# Nanobody variants against a thioredoxin domain-containing protein

The target is a thioredoxin domain-containing protein: MPLIKNFPLPASASELPPPEPTSTDPFFLVFVTSPDPTTGQSWCPDVRAAWPVLEKTFVDAEAPRLGVVEVGQKDEWKNPTNIYRTTWKVPCIPLLIRYELVDGAMVETGRLAEGEILDEGKLGALVGRV

Starting nanobody, numbered sequentially along its chain: QVQLQESGGGLVQPGGSLRLSCAASGDISGFDMMGWYRQAPGHQRELVAVKVLDFYTLYTESVKGRFTISRDNARKMVYLQMNSLKPEDTAVYYCNAIGSDGEHPGDDDYDYWGQGTQVTVSS

Backbone model:
């Protein structure tokens, strides 16, 4: 499946629209850094480490859909009022979140933070859940 | 190269309807996202509606329930059906498409814009 870069978000997680057409397939968001304009790479070492694993996992034709959300440059992320920290409740990066349709609403059903994404067992369990 | 051309704008009375069309010239098979933005004089361009692949559609709150985005892949068209139009919907409407051939964040994404079509809702 193609990774959906610059995934468009509503104002909050509770406003995630249900899929069209309706589906019980899981949907994933990953919160990562914006690339450093000087180097073209993430300013966050944990994002740089996790990225190849995320790519390998989610580009597979049978993989669930993954939306990629950039939380900003380092200074934007360090601001405690950053919308991803406050409204989206993202405490750290990288953060991988699983959503499922439950009673007409998109509900978070699991997450992996930072180095947990590098754990093949944890990542496989999160992605393979039905 | 992909070019986007909007049509269907015009002058309409409050409560009226318009259907905007966006025709793509060139290959759009790789487009992950297609949508509509608008810009009123003195304001920043804002999202109106975006359709991501075949599963995710997001509307800005002020148009939810009134506007409908749709896509005809065979004709390489994107539409915006605008119902119950209000004077505050007056703006230039832009078609946007984003294609990705990359598997890396921000890499090889191509961002295409149309020239815009004016929508004026009389007050």
């Amino acid at each position: 499946m193609p990774l959906i870069k610059n995934f468009p978000l509503p104002a909050s997680a509770s406003e995630l629209p249900p899929p069209e057409p309706t589906s019980t397939d899981p949907f994933f968001l990953v919160f990562v850094t914006s690339p450093d304009p000087t180097t073209g790479q993430s300013w966050c070492p944990d994002v740089r480490a996790a990225w190849p694993v995320l790519e390998k996992t989610f580009v597979d034709a049978e993989a669930p859909r993954l939306g990629v959300v950039e939380v900003g440059q380092k200074d934007e992320w360090k601001n405690p009022t950053n919308i991803y920290r406050t409204t989206w409740k993202v405490p750290c990066i990288p953060l991988l979140i699983r959503y499922e349709l439950v009673d007409g609403a998109m509900v978070e059903t699991g997450r992996l933070a930072e180095g947990e994404i590098l754990d093949e067992g944890k990542l496989g369990a999160l992605v393979g859940r039905v | 190269q992909v070019q986007l051309q909007e049509s269907g704008g015009g002058l309409v009375q409050p409560g009226g309807s318009l259907r905007l069309s966006c025709a793509a010239s060139g290959d759009i098979s790789g487009f992950d996202m297609m949508g509509w933005y608008r810009q009123a004089p003195g304001h920043q361009r804002e999202l109106v509606a975006v359709k991501v692949l075949d599963f995710y559609t997001l509307y800005t709150e002020s148009v939810k329930g009134r506007f409908t985005i749709s896509r005809d892949n065979a004709r390489k068209m994107v539409y915006l059906q605008m119902n119950s139009l209000k004077p505050e919907d007056t703006a230039v409407y832009y078609c946007n498409a984003i294609g990705s051939d990359g598997e890396h964040p921000g890499d090889d994404d191509y961002d295409y814009w149309g020239q815009g079509t004016q929508v004026t809702v009389s007050s």

All structures and outcomes here are computed predictions, unverified by measurement.

1. T57R replaces a CDR2 threonine that hydrogen-bonds to target E20. Its predicted effect on binding is favorable, and the edit is kept. The arginine lies against E20 and forms a salt bridge, so the gain probably comes from giving this acidic residue a long, positively charged partner.

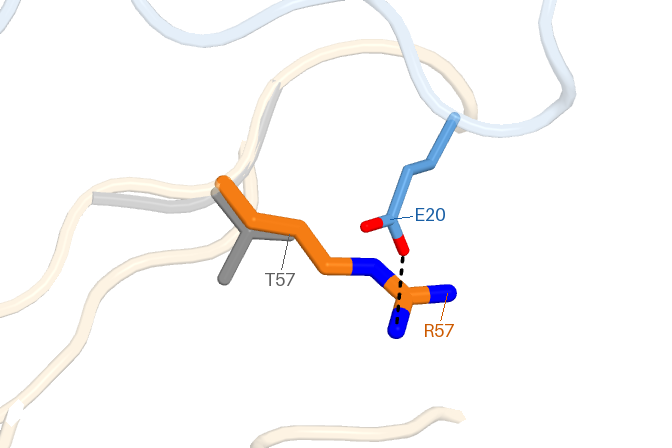
T57R beside target E20, with the old side chain gray, the new one orange and target residues blue. The close-ups each come from a single predicted structure, whose polar contacts are dashed; some don't hold up in repeat predictions, and the text doesn't count them.

2. D54G/G102S changes a CDR2 aspartate that grazes target E20 and P21, and a CDR3 glycine that grazes target L3 and K5. The pair is predicted to weaken binding greatly and is dropped. The G54 backbone hydrogen-bonds to target R65, while S102 finds no lasting partner. Nearby contacts are redistributed: some form, but binder L53 leaves target I4 and binder Y56 stops packing against target P8. A more flexible CDR2 may be responsible, although neither edit is tested alone.

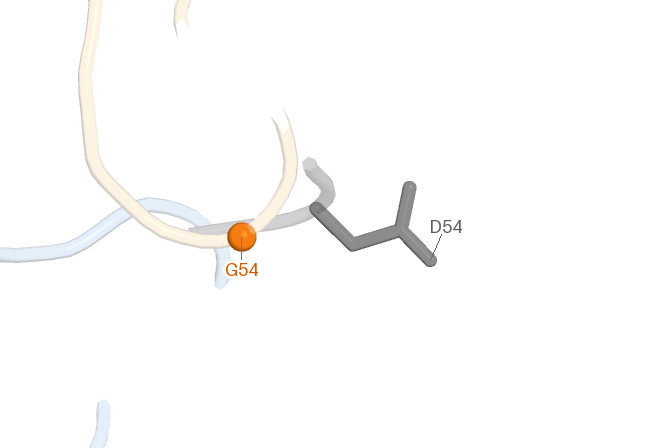
The binder's D54G edit, with no target residue near enough to be drawn.

3. S100N/P105F alters two CDR3 residues: the serine has no stable contact, and the proline only brushes target K5 and P35. Judged against the best design so far, the computed effect is an improvement, and both edits are carried forward. N100 rests on target K5, and F105 settles among target V32, P35, Q41, S42, V47 and W51. Burying an aromatic ring in this partly hydrophobic site is a plausible source of the gain, but the two contributions cannot be separated.

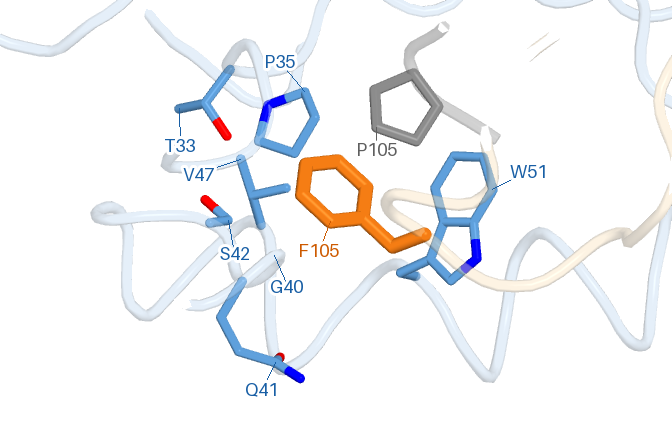
P105F, with the old binder laid onto the new pose, among target P35, Q41, S42, V47 and W51.

4. E103L/H104T replaces a CDR3 glutamate lying against target V59 and the like-charged E55, and a histidine that hydrogen-bonds to that same E55. For this variant, predicted binding is essentially unchanged, and neither edit is kept. L103 retains the packing, and the backbone hydrogen bonds from these positions to target W51 and K5 survive. Their main chain may matter more than their side chains.

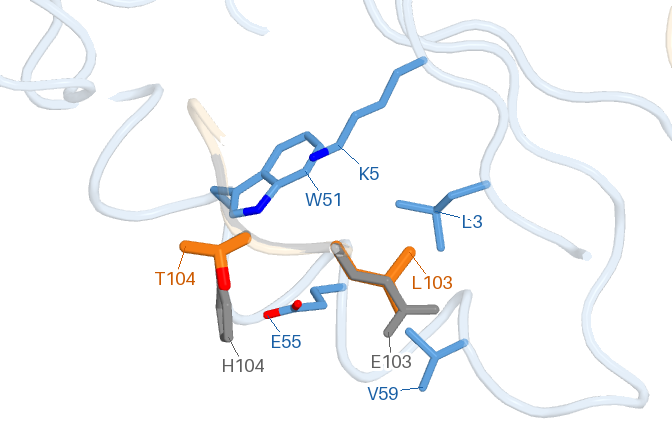
E103L/H104T with target L3, K5, W51, E55 and V59.

5. Y56L removes a CDR2 tyrosine that sits against target F7, P8 and P17 and hydrogen-bonds to the P8 backbone. The expected effect on binding is strongly unfavorable, so tyrosine stays. The variant cannot be placed reliably on the target. Leucine has neither the flat ring that suits proline surfaces nor a hydroxyl, and either loss could matter.

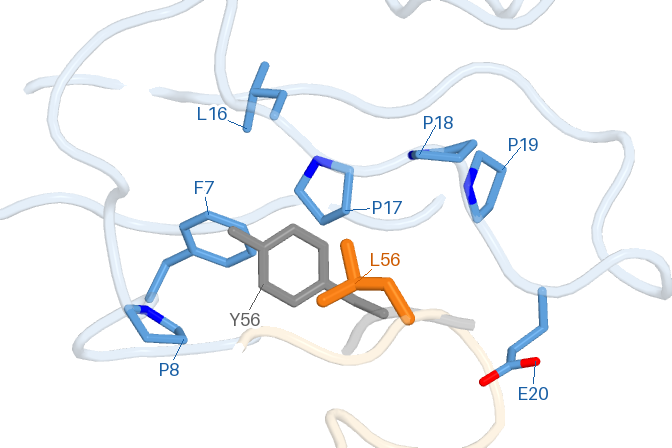
Y56L with target F7, P8 and L16 through E20.

6. F55W/D109V changes a CDR2 phenylalanine packed against target F7, F27 and R65, and a CDR3 aspartate hydrogen-bonded to target N6. The pair has little effect on modelled binding and is set aside. W55 keeps the same neighbors and the main-chain hydrogen bond to target E20, while V109 trades the N6 bond for contact with target K5. The site appears to accept a larger ring.

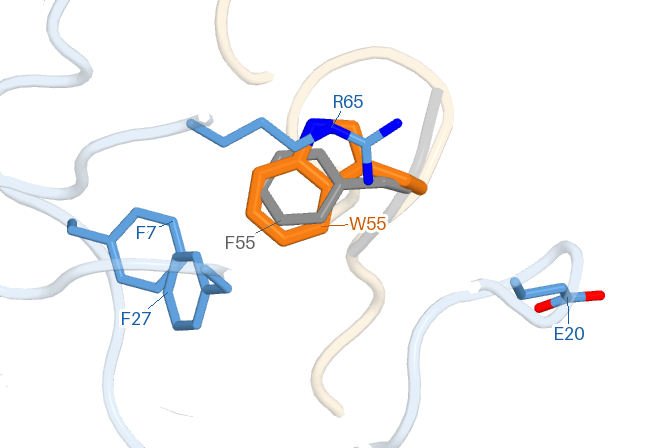
F55W with target F7, E20, F27 and R65.

7. E103L alone replaces the glutamate that touches target E55 and V59 and bonds through its backbone to target W51. Relative to the best design so far, the predicted effect is neutral, and glutamate remains. Leucine contacts target L3, E55 and V59 but lacks the W51 bond. The like-charge pairing apparently costs little, or its relief is offset by such losses.

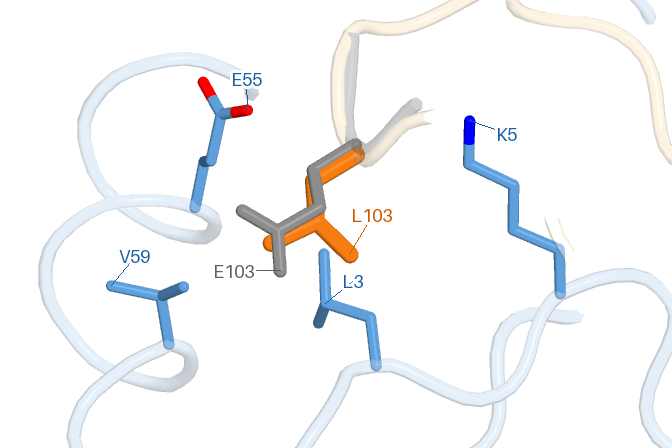
E103L with target L3, K5, E55 and V59.

8. M33Q/F55W edits a CDR1 methionine resting on target I4 and P8, along with the phenylalanine beside target F7, F27 and R65. For this variant, binding is expected to stay about the same, and it is not adopted. Q33 preserves the packing and adds hydrogen bonds to the target backbone at K5 and N6. W55 keeps its predecessor's contacts, while binder F105 loses target V32. The new bonds may only repay the cost of stripping water from the amide.

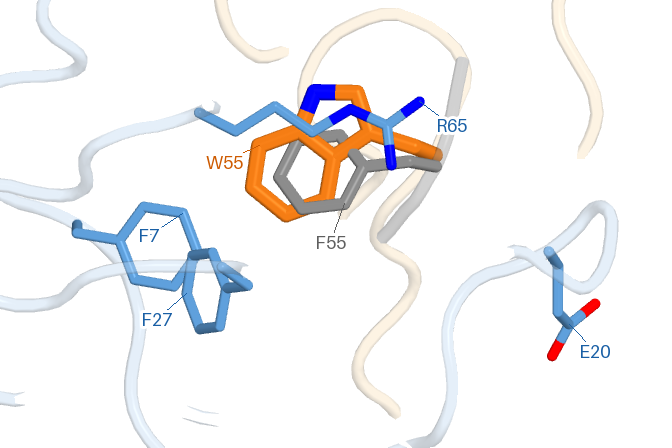
F55W amid target F7, E20, F27 and R65.

9. D54K/F55R replaces the aspartate, which in the best design so far forms a salt bridge with target R65, and the ring that meets target F7, F27 and R65. The computed effect on binding is highly unfavorable, and both edits are discarded. No dependable binding geometry emerges. Two positive charges near R65 probably repel it, and the loss of aromatic packing may add to the damage.

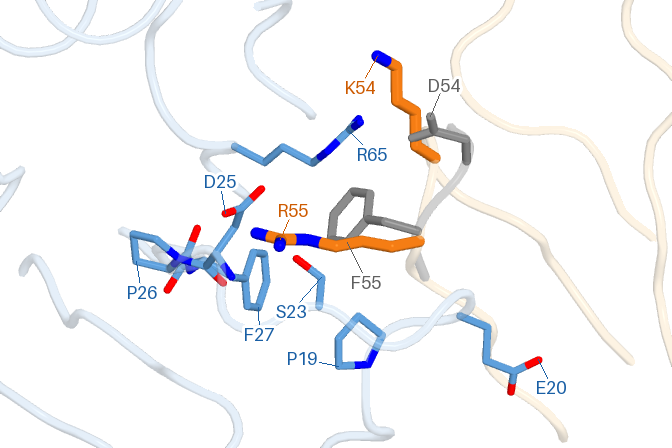
D54K/F55R laid onto the earlier design's pose, near target E20, D25, F27 and R65.

10. F55L changes only the phenylalanine lying against target F7, F27 and R65. The edit sharply weakens predicted binding and is rejected. The binder's position becomes uncertain, leaving no contacts to interpret. Since leucine is also hydrophobic and tryptophan is tolerated, the site seems to need a broad aromatic surface.

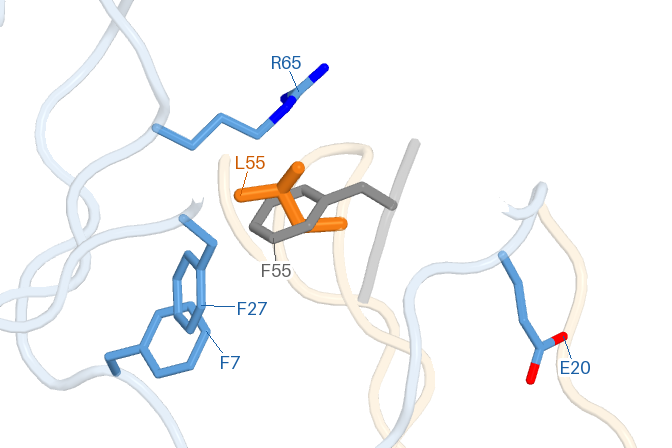
F55L laid onto the earlier design's pose, with target F7, E20, F27 and R65.

11. V52I/D54N alters a CDR2 valine touching target I4, F7 and P8, and the aspartate paired with target R65. Compared with the best design so far, the effect is a large reduction in modelled binding, and neither edit is kept. The complex has no trustworthy arrangement. Both substitutions are conservative, yet the extra carbon may crowd a snug site, and the amide cannot form a salt bridge. Either could be responsible.

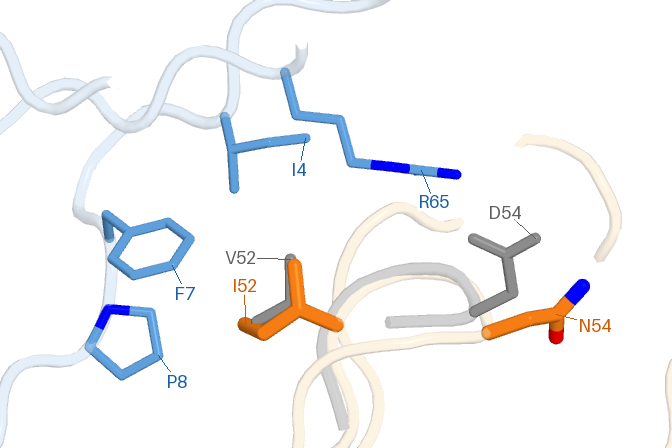
V52I/D54N laid onto the earlier design's pose, with target I4, F7, P8 and R65.

12. Y56F/F105N removes the hydroxyl from the tyrosine bonded to target P8 and replaces the ring lodged by target V32, V47 and W51. For this variant, predicted binding deteriorates severely, so both residues stay as they were. The variant takes no well-defined position on the target. The cause could be the missing hydrogen bond, the vacated hydrophobic site, or both.

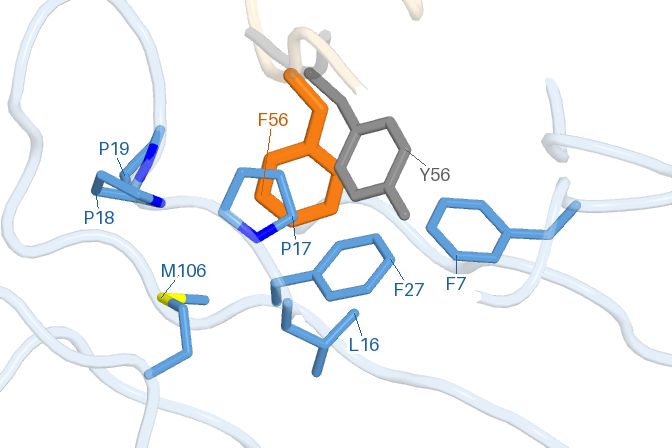
Y56F with target F7, L16, P17, P18, P19 and F27.

13. D107G/D109E changes two CDR3 aspartates, the first skimming target K5 and the second hydrogen-bonded to target N6. The expected effect on binding is negligible, and the pair is not retained. G107 remains marginal, E109 keeps the bond while adding packing against N6, and binder F105 picks up target S34. These two loop positions seem tolerant of substitution.

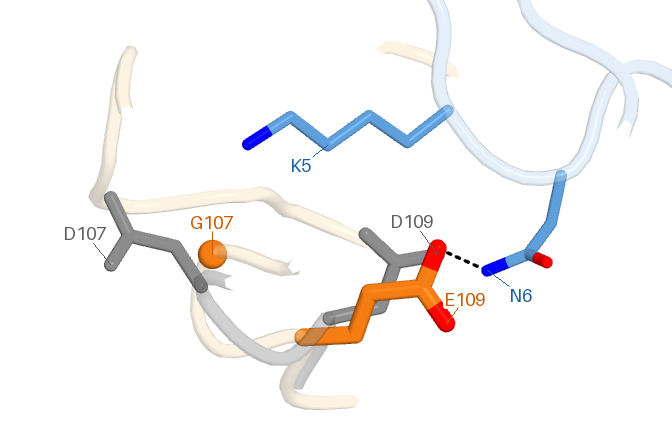
D107G/D109E with target K5 and N6.

14. F55W/D108P enlarges the ring beside target F7, F27 and R65 and replaces a CDR3 aspartate with no persistent contact. The pair improves predicted binding and is carried forward. W55 holds the same partners, and P108 lies against target K5 and N6. Binder D32, R57 and L58 gain contacts with target P2, E20 and P17, respectively, while binder M33, G102 and D109 lose some. Because F55W brings no gain in variants 6 and 8, proline packing or loop stiffening is a plausible explanation, but no variant isolates either edit.

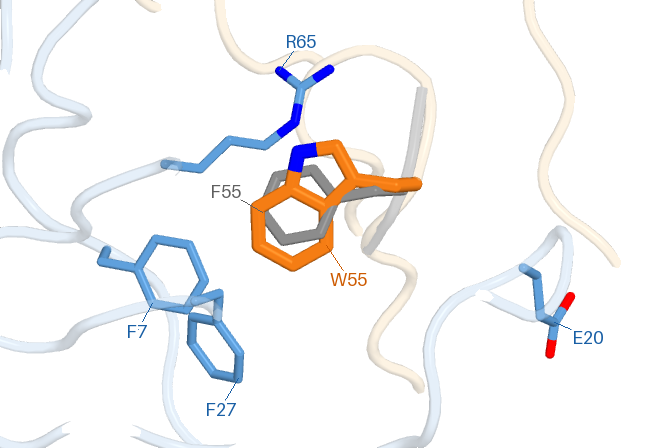
F55W next to target F7, E20, F27 and R65.

15. L53W/E103M replaces a CDR2 leucine touching target I4 and the glutamate now lying along target P2, L3, E55 and V59. Against the best design so far, the computed effect is neutral, and the edits are left out. W53 spreads over target P2, I4, F7, F27, R65 and L66 and bonds to the M1 backbone, while M103 meets target M1, L3 and E55. However, binder W55 and Y56 lose their packing against target F7 and P8, respectively, so the new contacts may simply displace existing ones.

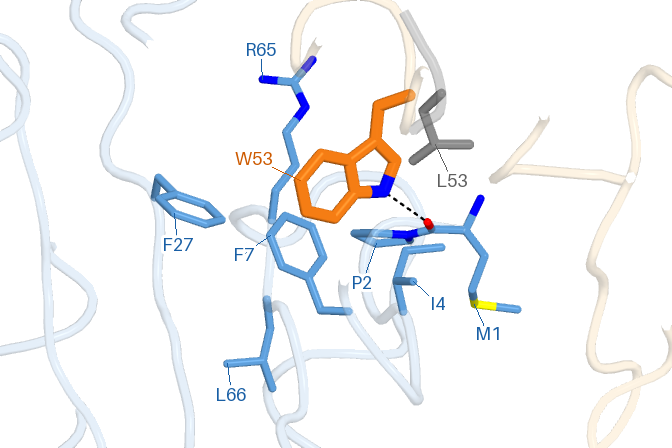
L53W with target M1, P2, I4, F7, F27, R65 and L66.

16. N100Y replaces the CDR3 asparagine resting on target K5. For this variant, binding is predicted to deteriorate, and asparagine stays. The tyrosine keeps the K5 contact and hydrogen-bonds to target N6, but binder D32 loses target P2, and binder E103 loses its contacts with target W51 and V59. The bulky ring probably pushes neighboring loop residues out of place.

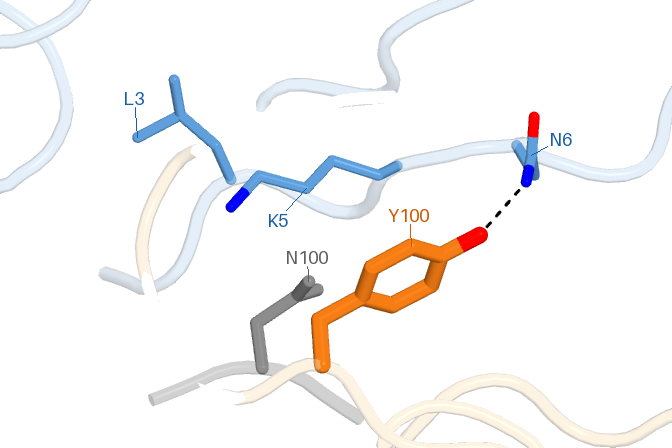
N100Y with target L3, K5 and N6.

The best design overall carries F55W/T57R/S100N/P105F/D108P, has a confidently modelled interface, and is predicted to bind far better than the starting nanobody.

Final sequence: QVQLQESGGGLVQPGGSLRLSCAASGDISGFDMMGWYRQAPGHQRELVAVKVLDWYRLYTESVKGRFTISRDNARKMVYLQMNSLKPEDTAVYYCNAIGNDGEHFGDPDYDYWGQGTQVTVSS

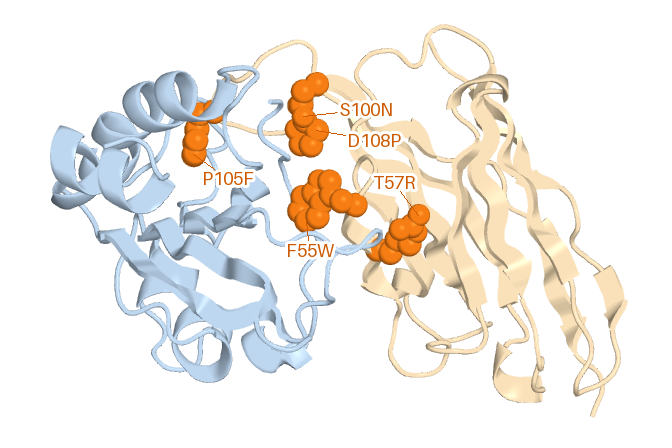
The final complex, with the target pale blue, the binder pale orange and side chains that differ from the start as orange spheres.

The predictions favor a binder that grips this target with both CDR2 and CDR3. In CDR2, they favor phenylalanine or tryptophan at position 55 against target F7, F27 and R65, tyrosine at 56 against target P8 and P17, and arginine at 57 opposite target E20. Binder V52 and D54 are best retained, although they are changed only alongside other edits. In CDR3, the favored combination places phenylalanine at 105 in the site around target V47 and W51, with a compact asparagine at 100 on target K5 and proline at 108 along target K5 and N6.

Binder positions 33, 53, 103, 104, 107 and 109 accept the substitutions tried without predicted gain, even where contacts are added. The predictions argue against leucine in place of either CDR2 ring, paired positive charges near target R65, stripping binder Y56 of its hydroxyl together with binder F105 of its ring, and a bulky aromatic at binder position 100.